Engineer: The target is the benzoate 1,2-dioxygenase beta subunit from the pseudomallei group: MKTIDLADIQAFLYRESRLLDDKAWDAWLDCYRADAVFWMPSWDDADALVTDPQREISLIYYPNRQGLEDRVFRIKTERSSATVPDTRTSHNIANVERESADGDVHTVRFNWHTLSYRYKTVSSYFGMSRYAIDFSGDAPKIVSKYVVLKNDYINQLIDIYHI

The starting minibinder is: GKEEIIYRKIDGLRVKIEIKKEVAEVYFKDEDDPEGFEEGDEPVIEVDLKNLNEFSKPKDFGISLKVIYKTLKIVKDYLEQ

Computed backbone of the complex, before any changes:
Amino acid sequence: MKTIDLADIQAFLYRESRLLDDKAWDAWLDCYRADAVFWMPSWDDADALVTDPQREISLIYYPNRQGLEDRVFRIKTERSSATVPDTRTSHNIANVERESADGDVHTVRFNWHTLSYRYKTVSSYFGMSRYAIDFSGDAPKIVSKYVVLKNDYINQLIDIYHI
Amino acid sequence: GKEEIIYRKIDGLRVKIEIKKEVAEVYFKDEDDPEGFEEGDEPVIEVDLKNLNEFSKPKDFGISLKVIYKTLKIVKDYLEQ
Repeated sequence: MKTIDLADIQAFLYRESRLLDDKAWDAWLDCYRADAVFWMPSWDDADALVTDPQREISLIYYPNRQGLEDRVFRIKTERSSATVPDTRTSHNIANVERESADGDVHTVRFNWHTLSYRYKTVSSYFGMSRYAIDFSGDAPKIVSKYVVLKNDYINQLIDIYHI
Repeated sequence: GKEEIIYRKIDGLRVKIEIKKEVAEVYFKDEDDPEGFEEGDEPVIEVDLKNLNEFSKPKDFGISLKVIYKTLKIVKDYLEQ
């Protein structure tokens, strides 16, 4: 069992965020285990987060990494079109806390804020995330990415590279 | 699949949902827009009917997340009837 401290977790989180900001899509996908769950729930009519992605509405839900791979393929295809402006992002992560560890899998939470620039407009998205990260191999891999978006109004629709 | 057009009013917006074979295309207009929905309008949201959490990004469109939730619920309820 590896000794993993908070600095190791922070270094991974900062790298994963940087890979999105740098548009290093293949390296970013490699941060995820093949069976990783990626989930951003909706807030329902009663202002409660949905809890069952199988029965309730999610903003994003992928039960394994294939959905992220498909979305990255679409992003790459859209970038080859001259009619779609590029988005510039800056991910900011704060208040990283380890919630638990079960063997080499560490569960962490943090607050996030992403600035996004497109169409002469800066958009701001924010919330909290909870990751389960597997440290058993040569490099850490995300097993679960749970993202809560706290905006209730957005100027542009959110995508995987905002979070 | 089912192919149908659904019209609704949600929170001051006129909403048109075009249910197609594999996607639902969603259009929004302000309640007081004199022209209404026109041929050639681009959808603001495209919903994958196999996975209701896949949708397109509009170029420059602000929206409340409650409108998105209510729109997706209309599509989900339609598919489950």

Analyst: All structures, and all effects on binding, are computed rather than measured.

Engineer: Would you expect D to N at position 60 and L to K at 72 to help this binder engage the target?

Analyst: Yes, they should help, making this mutant the reference. K72, on the binder's helix, still lies against target I57 and adds a hydrogen bond to target S58's backbone. Binder loop residue 60 leaves target Y119. Either substitution could be responsible.

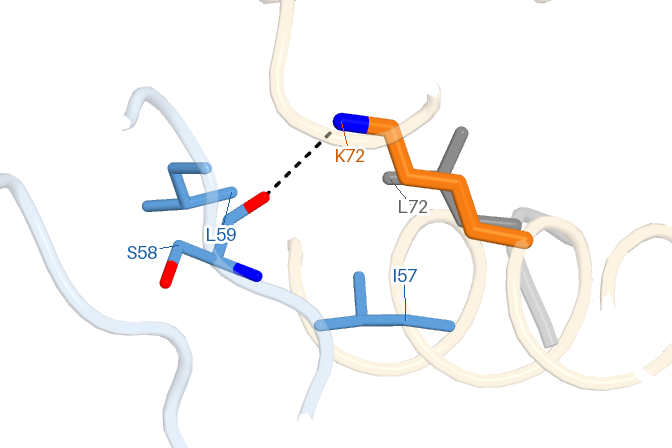
L to K at 72 beside target I57, S58 and L59, with the old side chain gray, the new orange and the target blue. The close-ups each come from a single predicted structure, whose polar contacts are dashed; the text counts only contacts that most of the models share.

Engineer: How would G to E at position 62 change the interaction?

Analyst: It is predicted to weaken it. The loop glycine only grazes the target, whereas glutamate rests on target Y153 and N155. Those added contacts don't explain the loss.

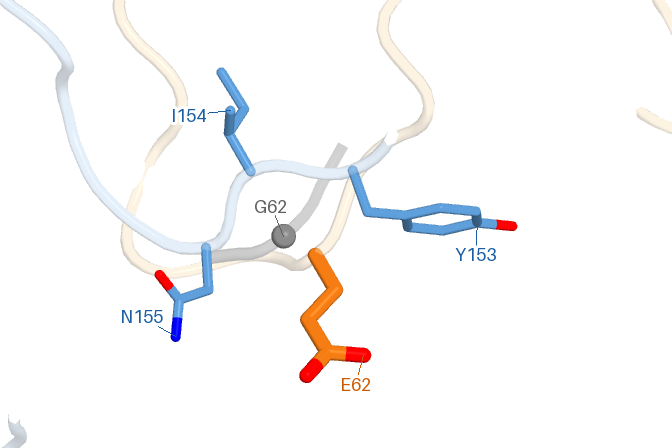
G to E at 62, with target Y153, I154 and N155.

Engineer: Weaker or stronger: L to V at position 65 with K to F at 73?

Analyst: Weaker, by prediction. Valine keeps target D152 and I154 but no longer reaches target L59 and L149, while binder residue 73 nearly loses target I57. Reduced hydrophobic packing along the helix is a plausible cause.

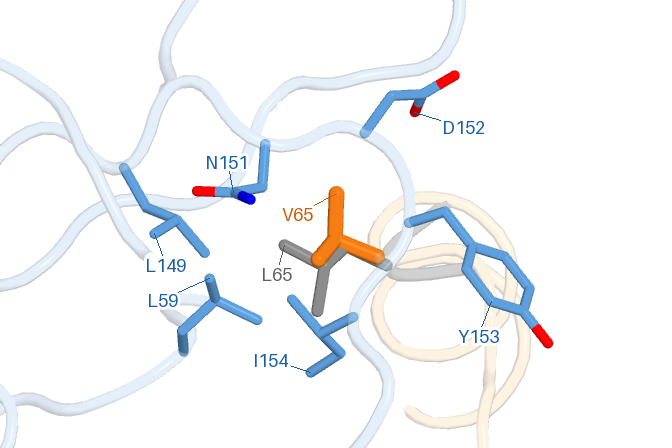
L to V at 65, with target L59, L149, D152 and I154.

Engineer: Should F to R at position 55, P to R at 58 and Y to F at 69 help?

Analyst: No, they should hinder engagement. Binder F55 touches target M40, L59, I60, I154 and I158. Arginine abandons that hydrophobic patch and sits near target R74, probably repelling it. Binder R58 finds no stable partner, while F69 retains the tyrosine's packing.

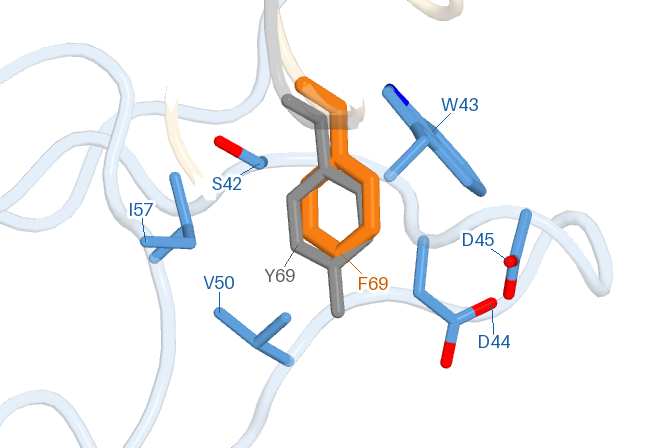
Y to F at 69, with target S42, D44 and I57.

Engineer: What would F to K at position 61, G to I at 62 and K to D at 66 do?

Analyst: They would greatly weaken predicted binding. Binder residue 66 trades a salt bridge with target D47 for likely repulsion from target D45. Binder residue 61 loses its backbone hydrogen bond to target N155, which the new isoleucine now touches. The charge reversal is suspect, but isn't isolated.

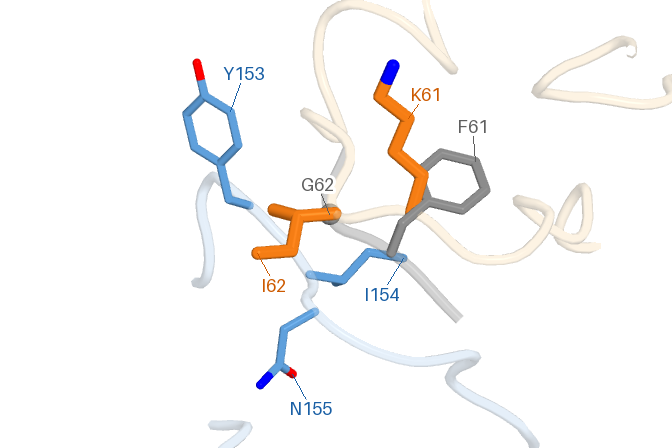
F to K at 61 and G to I at 62, with target Y153, I154 and N155.

Engineer: Is the binder weaker or stronger with F to M at position 61?

Analyst: Neither, as modelled. The backbone hydrogen bond to target N155 fades to a glancing contact, apparently at little cost.

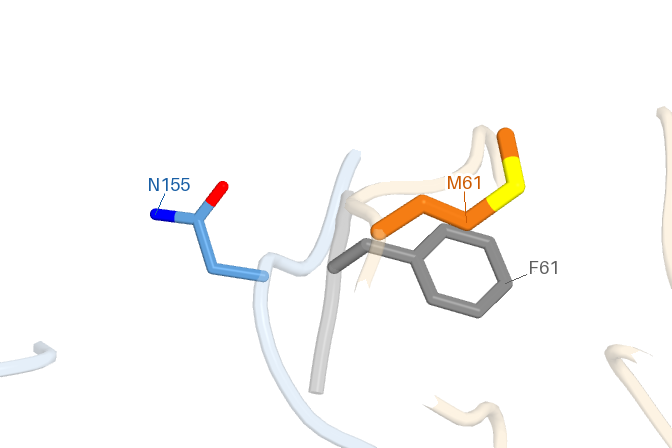
F to M at 61, beside target N155.

Engineer: Would you expect F to A there to help?

Analyst: No, predicted engagement seems unaffected. Alanine only brushes target I154 and N155, suggesting that the aromatic ring contributes little.

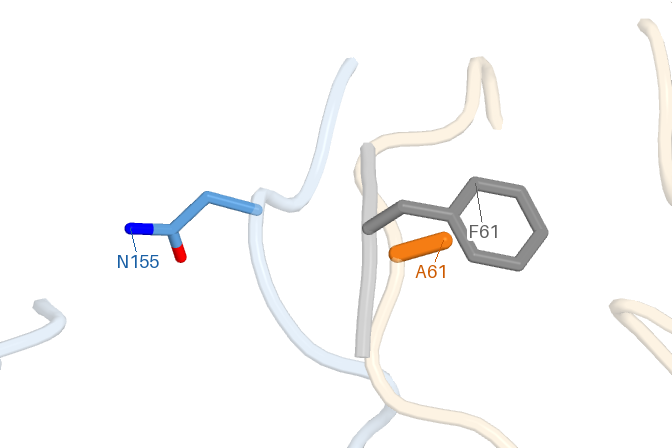
F to A at 61, beside target N155.

Engineer: How would G to L at position 62 and K to L at 72 change things?

Analyst: They should weaken binding sharply. Binder L62 leans on target Y153 and N155. Binder L72 keeps target I57, but its side chain cannot hydrogen bond to target S58. Binder N53 and F55 also lose backbone hydrogen bonds, so the loop may have shifted.

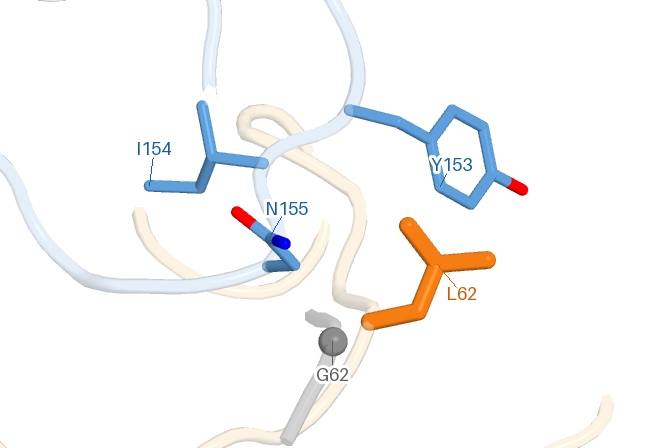
G to L at 62, with target Y153, I154 and N155.

Engineer: Weaker or stronger: K to V at position 57, with K to T at both 73 and 76?

Analyst: Far weaker, the prediction says. In the reference, K73 and K76 lie against target I57, while binder K57 has no lasting contact. Threonines may be too short to replace them, but the mutant cannot be placed reliably, so that is conjecture.

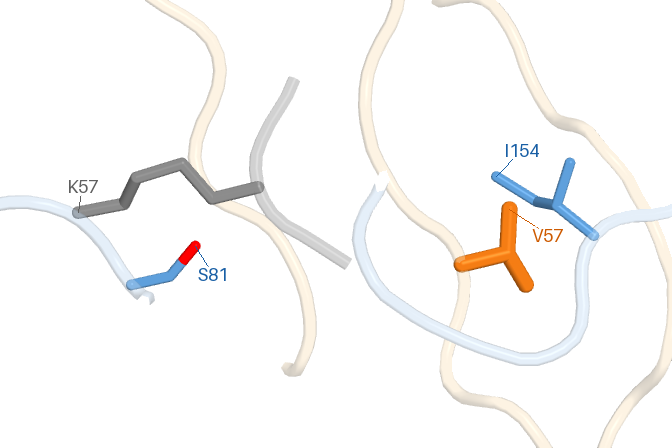
K to V at 57, with the mutant overlaid on the reference pose and target S81 and I154 shown.

Engineer: Would F to N at position 61 and S to N at 64 improve engagement?

Analyst: No, it should stay about the same. Binder residue 61 again loses its hydrogen bond to target N155, and either side chain at 64 merely skims target D152 and Y153.

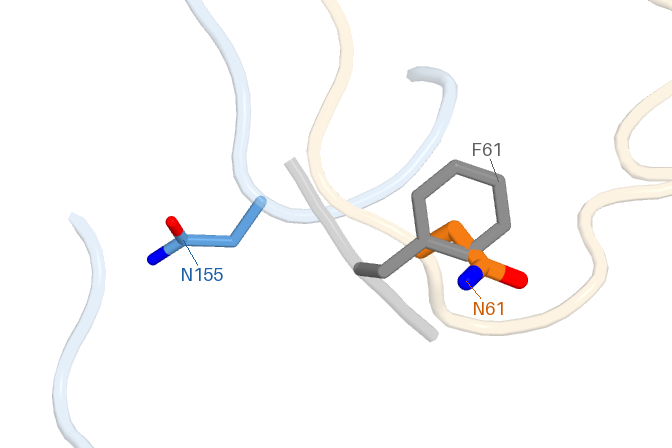
F to N at 61, beside target N155.

Engineer: How would K to G at position 59 affect the interaction?

Analyst: It is expected to strengthen it, and this mutant becomes the reference. The lysine has no consistent partner, whereas glycine forms a backbone hydrogen bond with target L157, perhaps because the loop bends more freely. Binder K72 gains a hydrogen bond to target L59's backbone as binder F55 loses its own.

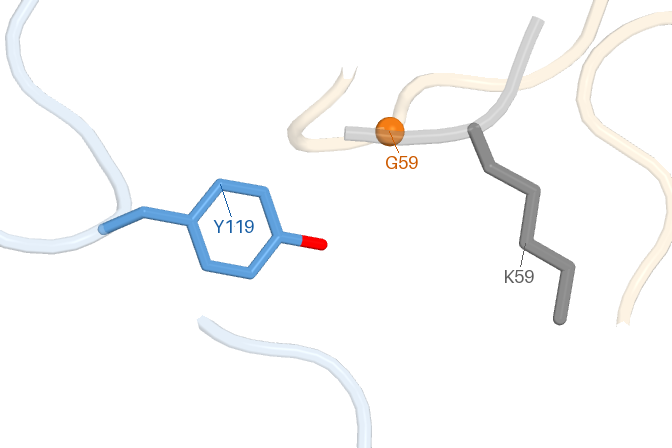
K to G at 59, with target Y119.

Engineer: Weaker or stronger: E to I at position 54, K to M at 57 and G to E at 62?

Analyst: Stronger, as computed, so all three enter the reference. Binder residue 54 gives up a salt bridge with target R74 to contact target L157, and M57 settles along target N155, Q156 and L157. Binder E62 touches target Y153. Since that substitution alone hurts an earlier reference, the hydrophobic pair probably supplies the gain.

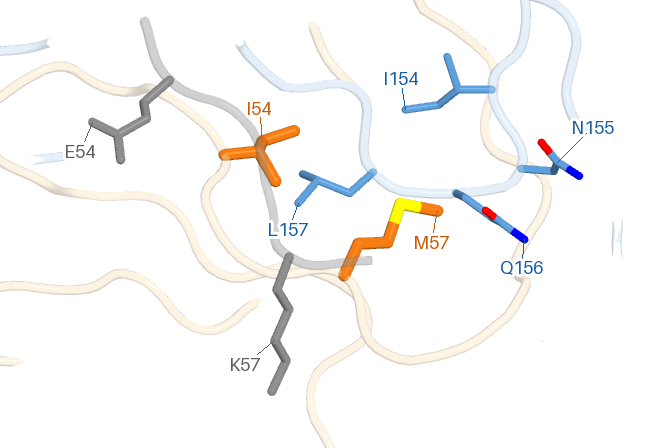
K to M at 57 and E to I at 54 near target I154 through L157, with the old binder overlaid on the new pose.

Engineer: Would you expect N to E at position 53 and I to D at 54 to help?

Analyst: No, they should hinder engagement severely. In the reference, N53 touches target I60 and hydrogen bonds to target Y62 and the Y61 backbone, while I54 meets target L157. Acids may suit these sites poorly, though the mutant's placement is too uncertain to tell.

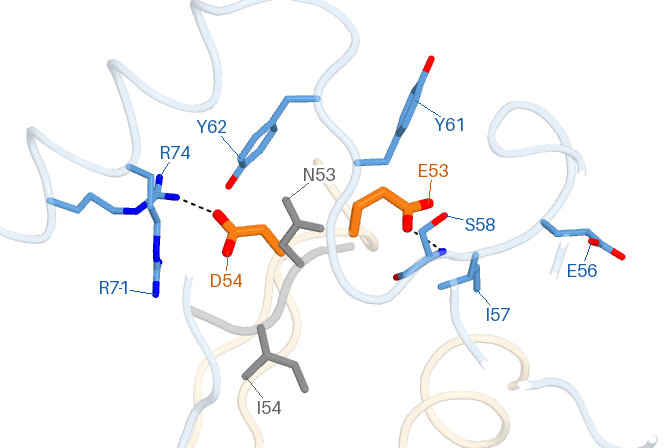
N to E at 53 and I to D at 54, with target Y61, Y62, R71 and R74.

Engineer: How would N to L at position 60 and K to G at 72 alter binding?

Analyst: A large drop is predicted. Leucine contacts target Y119 and Q156 but loses asparagine's hydrogen bonds to target T121 and Q156. Glycine loses lysine's bonds to the target backbone at S58 and L59, and most contact with target I57. Both losses may matter.

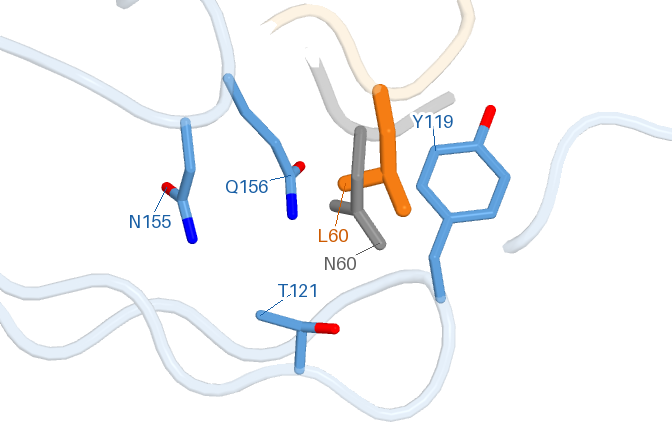
N to L at 60, with target Y119, T121, N155 and Q156.

Engineer: Weaker or stronger: I to L at position 45 with G to N at 59?

Analyst: Weaker, in the model. Binder strand residue 45 has no firm target contact either way. Binder N59 swaps glycine's backbone hydrogen bond to target Y119 for packing, and bonds to target Q156 as binder N60 loses that partner. The asparagines may compete.

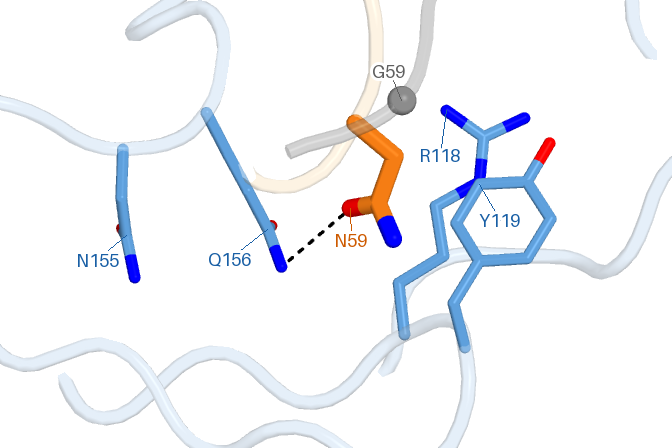
G to N at 59, with target R118, Y119, N155 and Q156.

Engineer: Which design comes out best?

Analyst: The reference carrying I54, M57, G59, N60, E62 and K72, which has a confidently modelled interface and is predicted to bind far better than the start: GKEEIIYRKIDGLRVKIEIKKEVAEVYFKDEDDPEGFEEGDEPVIEVDLKNLNIFSMPGNFEISLKVIYKTKKIVKDYLEQ

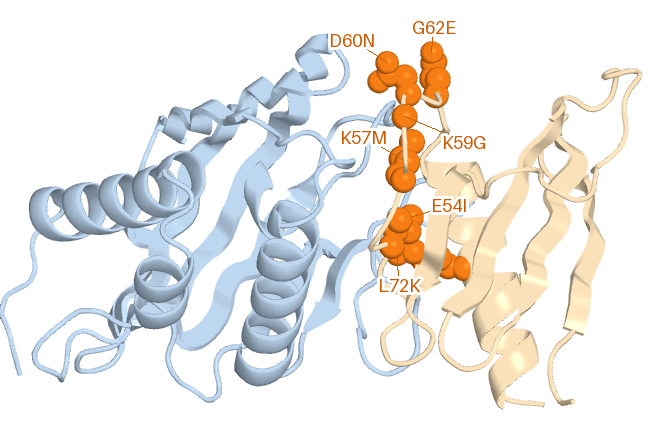
The final complex, with the target pale blue, the binder pale orange and side chains that differ from the start as orange spheres.

Engineer: What does this target want from a binder?

Analyst: In the binder's loop, the predictions favor hydrophobic residues at 54 and 57 against target L157, glycine at 59, and hydrogen-bonding asparagines at 53 and 60. On the helix, they favor leucine at 65 reaching target L59 and L149, lysine at 66 pairing with target D47, and lysine at 72 bonding to the target backbone. Binder Y69 and K76 also cover target I57, while binder position 61 tolerates several replacements.

They disfavor acids at binder positions 53, 54 and 66, arginine at 55, and shorter side chains at 65, 72, 73 and 76. Most of these preferences come from combined substitutions, so each individual assignment remains an inference.